The target was a GIY-YIG domain-containing protein from Bacillota.

Target sequence: MRNTNSSLKWLHKKTNIFLDERIEDTNHPIRGIYGIFIKDENKKDKNERCVYVGRSKSIYGRMFESNKGHVAMMREKKHFIPELNEASDDENIKVFIKILEEVRLEFDNYYKDMQRLASAEIYYINKYQSINQCLNQVPEGTNTTKEDWESMKYKNYNQ

Starting nanobody, numbered sequentially like the target: QVQLQESGGGLVQAGGSLRLSCAASGSTIIAYKMGWYRQAPGKEREFVAAINKFGYTTYRDSVKGRFTISRDNAKNTVYLQMNSLKPEDTAVYYCAAHYLLDGDFYQYWGQGTQVTVSS

This is the structural model for those sequences.
Amino acid sequence: MRNTNSSLKWLHKKTNIFLDERIEDTNHPIRGIYGIFIKDENKKDKNERCVYVGRSKSIYGRMFESNKGHVAMMREKKHFIPELNEASDDENIKVFIKILEEVRLEFDNYYKDMQRLASAEIYYINKYQSINQCLNQVPEGTNTTKEDWESMKYKNYNQ
Amino acid sequence: QVQLQESGGGLVQAGGSLRLSCAASGSTIIAYKMGWYRQAPGKEREFVAAINKFGYTTYRDSVKGRFTISRDNAKNTVYLQMNSLKPEDTAVYYCAAHYLLDGDFYQYWGQGTQVTVSS
Repeated sequence: MRNTNSSLKWLHKKTNIFLDERIEDTNHPIRGIYGIFIKDENKKDKNERCVYVGRSKSIYGRMFESNKGHVAMMREKKHFIPELNEASDDENIKVFIKILEEVRLEFDNYYKDMQRLASAEIYYINKYQSINQCLNQVPEGTNTTKEDWESMKYKNYNQ
Repeated sequence: QVQLQESGGGLVQAGGSLRLSCAASGSTIIAYKMGWYRQAPGKEREFVAAINKFGYTTYRDSVKGRFTISRDNAKNTVYLQMNSLKPEDTAVYYCAAHYLLDGDFYQYWGQGTQVTVSS
């Protein structure tokens, strides 16, 4: 499959927006918790800080989904976190998109598996909010549906 | 852990060409985004060109069509072919490597090589 995603191409042209390399490997998709961090070199306080934590069934998808992905929104300057829009036009504002924790699928129980993902997200949100970071949270998108999860369980056990 | 050493700079007449090389040692650059930056006296360092680990290239608008970045992972080397040089291209050119994996960020800079374009 040829990867021609416009937001991915745009990201590759940027010199101030950095993506954890594991996210781009679509042969080994990452389910888990991600964080978006900023280091604004225009300011006296140049320390890296977390501006967003999220969970996703596919971190690649959450970054590059058309119109709704974090990178797509940055490219269009329509991100709900204003500093990420500023970084689109200012190379002195560094952005780091990191994998905070991979939360692999476990096929014991659908609700327990979704709880593992949700609990990990809450842990990291609380971690960064406890140091006055990551204050502009919005609800994440959809989780894997029960139907899709059951389908993956069937394939996993018949491999 | 990566050491970068630029070479190939020098004095050239306007309209001429130079090829810069950036030899890496200490670790392979295959997983790194590699770039060239330049700084003229009294000015801030500015982006020139970059090439990521998949071979995708990005250029500053003022050099697009004249400069070409490439990488040879087997030789652990990155190149900047500079054609149709202009006096405004005069600067010290720096090679840089960037790596972000598992929360670890690595950025390395070379020492720079002087490019001087005379009219």

All structures and binding effects described here came from computation, not from experiment.

## Mutant 1: T58S

Binder Thr58, in CDR2, rested against target Lys13. The T58S mutant's predicted affinity rose above that of the starting nanobody, and it became the working design. Ser58 touched and hydrogen-bonded to target Thr15, while binder Lys33 gained a hydrogen bond to the backbone of the same residue. Better polar pairing with this target loop probably explained the gain.

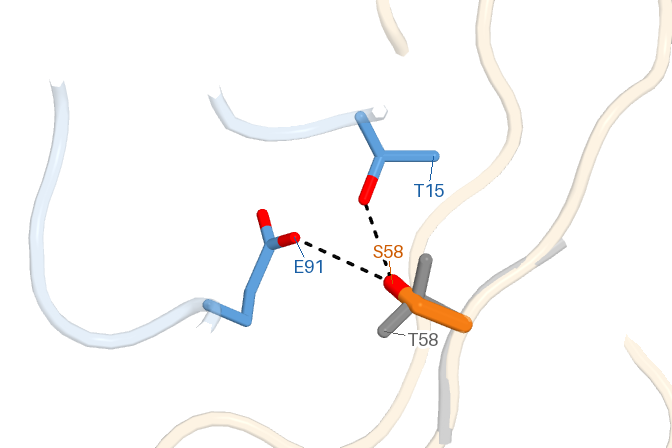
T58S near target Thr15 and Glu91, with the old binder laid onto the new pose, the old side chain gray, the new one orange and target residues blue. Dashes in these pictures mark polar contacts in a single prediction; the description keeps to bonds found in a majority of the models.

## Mutant 2: Y56E

Binder Tyr56, in CDR2, lay against the target's helical residues His12 and Lys13. Our model suggested that Y56E severely hindered recognition of the target. No reliable bound arrangement emerged. Although glutamate might seem a good partner for lysine, its charge apparently could not replace the broad surface of the ring.

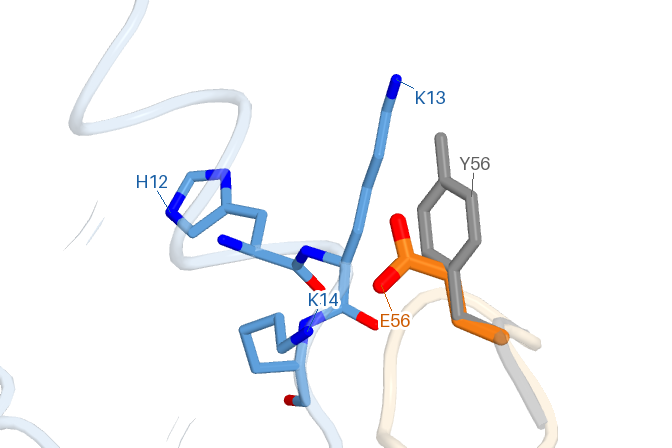
Y56E laid onto the earlier design's pose, beside target His12, Lys13 and Lys14.

## Mutant 3: G103E

Binder Gly103, in CDR3, made backbone hydrogen bonds to target Asp20 and Lys98. Introduced into the binder, G103E badly compromised the computed affinity. The mutant could not be placed with confidence. Glycine allows close approach and unusual backbone angles, so a side chain may have crowded or distorted the loop.

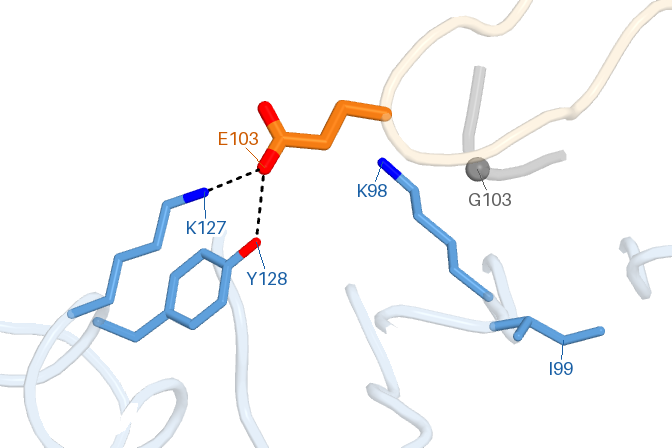
G103E with target Lys98, Ile99, Lys127 and Tyr128.

## Mutant 4: K33H and N52T

Binder Lys33, in CDR1, touched target Thr15 and Phe18, bonded to the Thr15 backbone and formed a salt bridge with Glu91, though it lay near the like-charged Lys94. Binder Asn52, in CDR2, touched target Thr15 and hydrogen-bonded to the backbone of His12 and Lys14. Relative to the working design, K33H with N52T made the predicted interaction much weaker. The binding geometry was uncertain. Both shorter side chains may have failed to reach their partners, but their effects could not be separated.

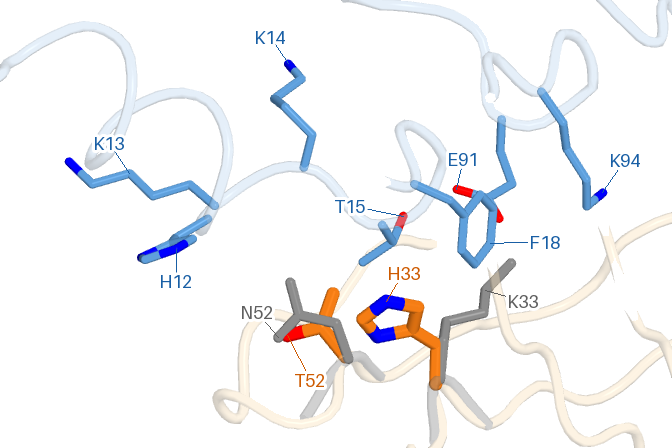
K33H and N52T laid onto the earlier pose, near target His12, Lys14, Thr15, Phe18 and Glu91.

## Mutant 5: S58K

Binder Ser58 held target Thr15 through direct contact and a hydrogen bond. The S58K mutant's modelled affinity rose above that of the working design, and the change was carried forward. Lys58 gave up that bond but still touched target Thr15, and it hydrogen-bonded to the backbone of Asp89. Its length and positive charge probably suited the acidic target loop containing Asp89 and Glu91.

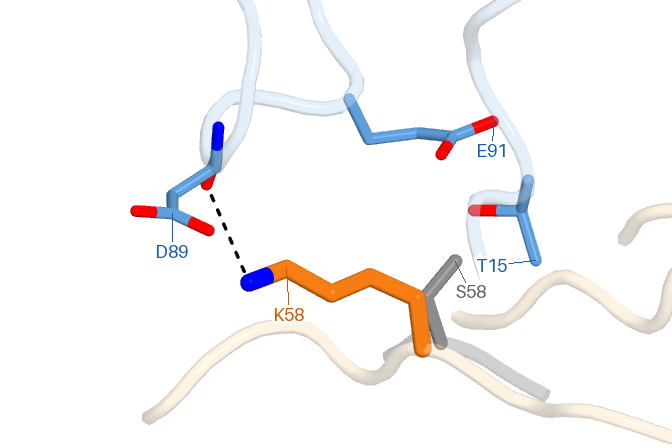
S58K with target Thr15, Asp89 and Glu91.

## Mutant 6: F54P

Binder Phe54, in CDR2, leaned on target His12. Our model suggested that F54P greatly impaired recognition. It yielded no dependable complex. Proline removes the aromatic ring and constrains the backbone, and either effect could have unsettled CDR2.

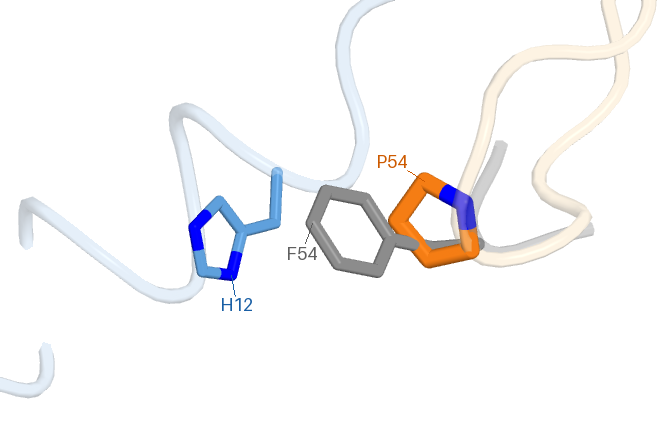
F54P laid onto the earlier pose, beside target His12.

## Mutant 7: K33F

Binder Lys33 still linked the target's Thr15 backbone to Glu91 while touching Thr15 and Phe18. Introduced alone, K33F gave a sharply reduced predicted affinity. The new contacts could not be established. Phenylalanine can form neither the hydrogen bond nor the salt bridge, which suggested that this position needed lysine's charged tip, consistent with the earlier histidine-containing mutant.

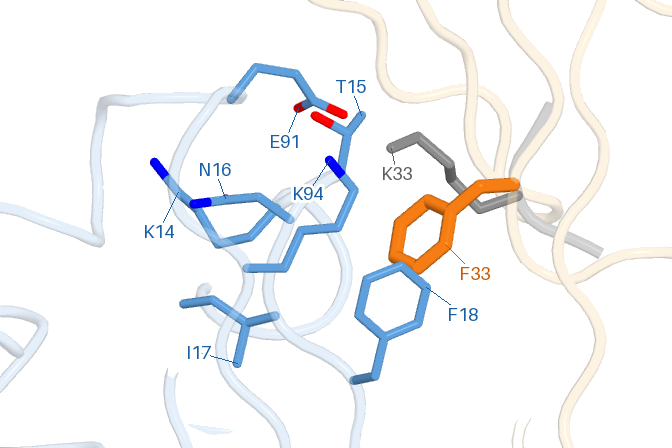
K33F laid onto the earlier pose, near target Thr15, Phe18, Glu91 and Lys94.

## Mutant 8: F54M and Q107D

Binder Phe54 contacted target His12, whereas binder Gln107, in CDR3, only grazed target Lys39. Compared with the working design, F54M with Q107D made the computed interaction far weaker.

Met54 still touched target His12, and Asp107 had no lasting partner. Binder Lys33 lost its salt bridge to target Glu91 but gained a hydrogen bond to the Lys14 backbone. Binder Lys53 gained a salt bridge to target Glu24, and binder Tyr99 settled against target Glu21. These mixed shifts did not clearly explain so large a drop, although losing the ring or the Glu91 bridge may have contributed. Neither change could be blamed alone.

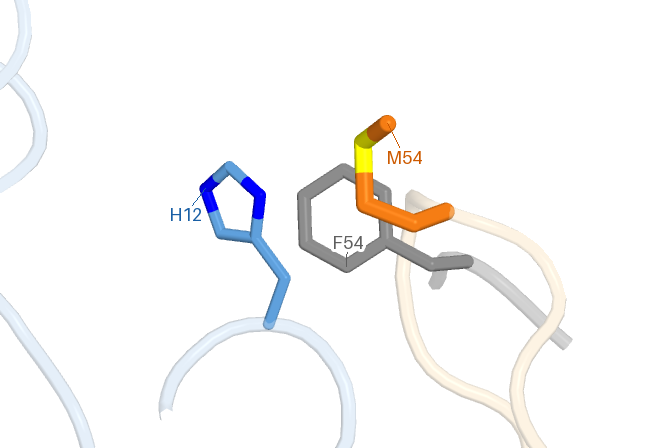
F54M beside target His12.

## Mutant 9: N52W and F54T

Binder Asn52 bonded to the target backbone at His12 and Lys14 and touched Thr15, while binder Phe54 met target His12. With N52W and F54T together, predicted affinity sank far below that of the working design. No convincing binding mode was found. Tryptophan may have been too bulky so near the target backbone, and threonine offered no ring, so either could have been responsible.

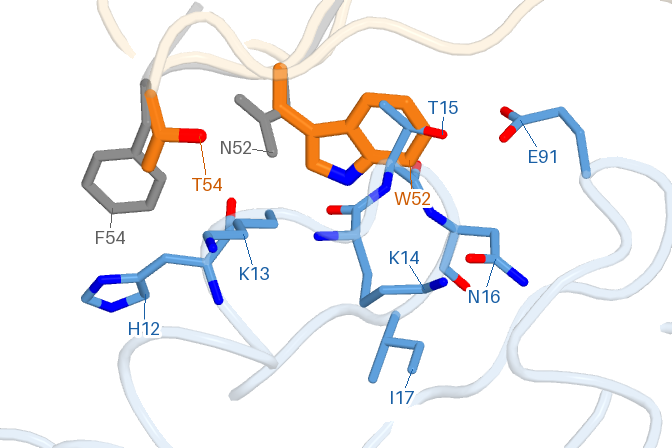
N52W and F54T laid onto the earlier pose, near target His12 through Ile17 and Glu91.

## Mutant 10: Y56F and K58E

Binder Tyr56 lay against target His12 and Lys13, and binder Lys58 reached target Thr15 and the Asp89 backbone. Our model suggested that Y56F with K58E strongly hindered recognition. The mutant's placement remained unresolved. Glutamate could not donate lysine's hydrogen bond and may have been repelled by the target's acidic loop, but the missing tyrosine hydroxyl could also have mattered.

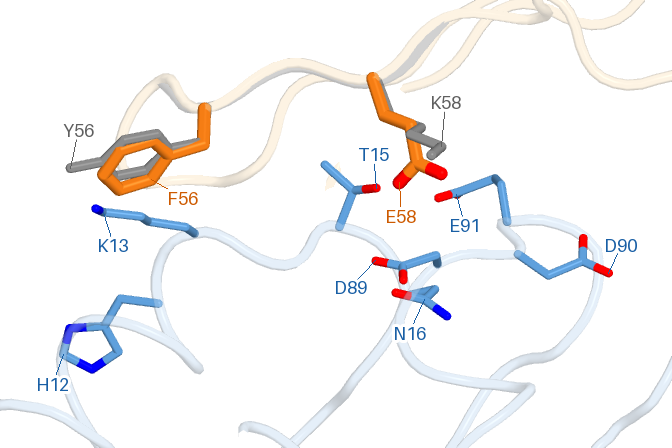
K58E and Y56F laid onto the earlier pose, near target His12, Lys13, Thr15, Asp89, Asp90 and Glu91.

## Mutant 11: G103Y

In the working design, binder Gly103 made a backbone hydrogen bond to target Lys98. Introducing G103Y left the expected affinity severely compromised. There was no trustworthy complex to inspect. Since both an acidic and an aromatic replacement had fared poorly, the likely requirement was glycine's small size or backbone freedom.

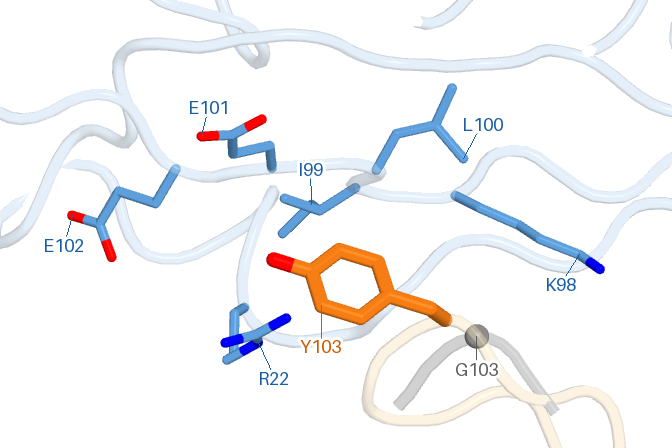
G103Y with target Arg22 and the target stretch from Lys98 to Glu102.

## Mutant 12: F54V

The ring of binder Phe54 sat against target His12. Relative to the working design, F54V made the modelled interaction much weaker. The bound structure was too uncertain to assign contacts. Hydrophobicity alone was apparently insufficient, perhaps because short, branched valine could not offer the histidine a flat face.

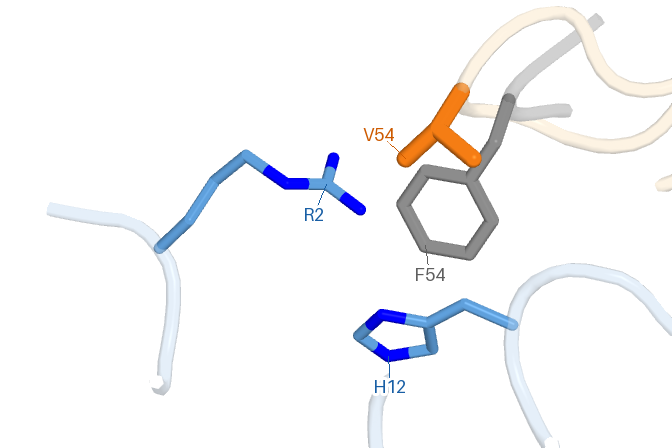
F54V with target Arg2 and His12.

## Mutant 13: F54Y and Y99R

Binder Phe54 touched target His12, and binder Tyr99, in CDR3, only brushed target Glu21. With F54Y and Y99R, predicted affinity rose above that of the working design, and both changes were kept.

Tyr54 preserved the ring contact and added hydrogen bonds to target His12 and Glu24, while Arg99 formed a salt bridge with target Glu21. Nearby, binder Leu100 gained contact with target Asp20, binder Leu101 met target Glu21, and binder Asp102 gained a backbone hydrogen bond to target Asp20. A hydroxyl and a positive charge both plausibly suited this acidic part of the target, but neither change was tested alone.

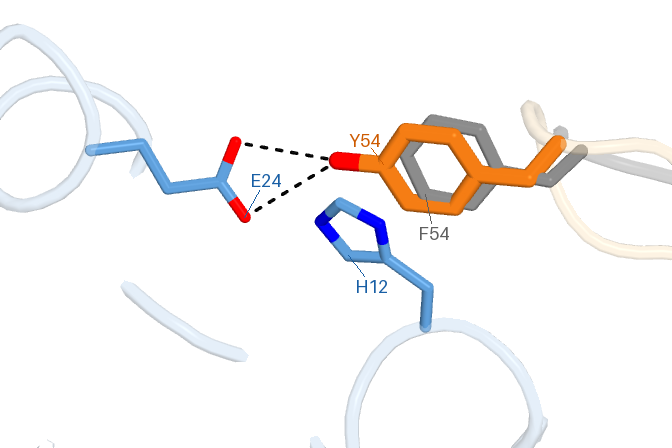
F54Y with target His12 and Glu24.

## Mutant 14: N52R

Binder Asn52 now hydrogen-bonded to the backbone of target His12 and touched Thr15. Our model suggested that N52R greatly hindered recognition. It gave no well-defined complex. Taken with the threonine and tryptophan double mutants, this implied that the site favored a compact amide positioned to meet the target backbone.

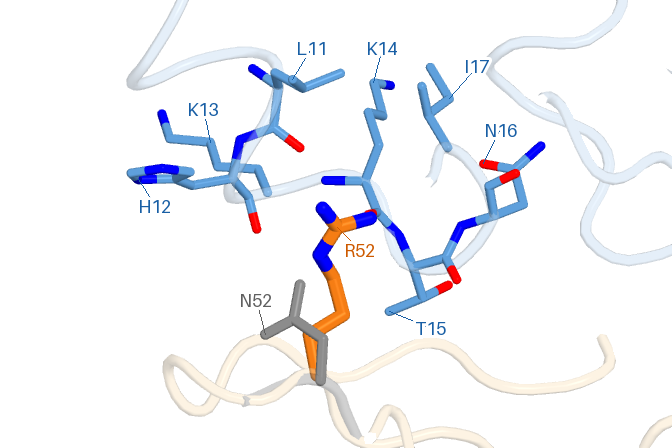
N52R laid onto the earlier pose, along target Leu11 through Ile17.

## Mutant 15: Y56R and L100H

Binder Tyr56 contacted target His12 and Lys13. Binder Leu100, in CDR3, nestled among target Phe18, Leu19, Asp20, Phe96 and Lys98 and shared a main-chain hydrogen bond with Glu21. Introduced together, Y56R and L100H heavily compromised the predicted affinity. The mutant had no reliable position on the target. Polar histidine may have suited the largely hydrophobic patch poorly, or arginine may have been repelled by target Lys13.

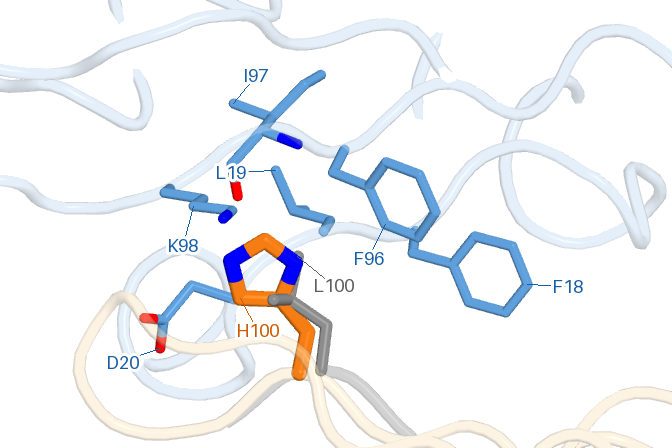
L100H with target Phe18, Leu19, Asp20, Phe96, Ile97 and Lys98.

## The final design

Mutant 13 was the best overall, differing from the start by F54Y, T58K and Y99R. Its predicted binding was far better than that of the starting nanobody, and its interface was modelled with confidence.

Final sequence: QVQLQESGGGLVQAGGSLRLSCAASGSTIIAYKMGWYRQAPGKEREFVAAINKYGYTKYRDSVKGRFTISRDNAKNTVYLQMNSLKPEDTAVYYCAAHRLLDGDFYQYWGQGTQVTVSS

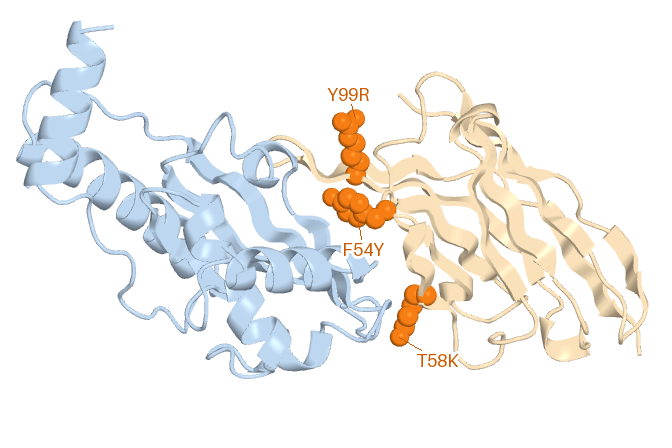
The whole final complex, with the target pale blue, the binder pale orange and side chains that differ from the start as orange spheres.

## What the predictions favored

Along the target's His12 to Thr15 stretch, the predictions favored aromatic rings at binder positions 54 and 56 and asparagine at 52. They also favored lysine at binder positions 33 and 58, between target Thr15 and the acidic loop. Binder Lys33 kept its salt bridge to target Glu91 in the final design, whereas binder Lys58 retained only its contact with target Thr15.

In CDR3, hydrophobic Leu100 and Phe105 covered the target's strand residues Phe18 and Phe96, with binder His98 also meeting Phe18, and glycine was preferred at binder position 103. Binder Lys53 and Arg99 supplied positive charge to target Glu21, while binder Asp102 paired with target Arg22. Of these positions only 103 was changed alone, so the other preferences rested on modelled contacts or double mutants.

The predictions argued against adding a side chain at binder position 103, removing the ring at 54 or 56, or replacing Lys33 or Asn52. More tentatively, because the evidence came from paired changes, they disfavored an acid at 58 and a polar residue at 100.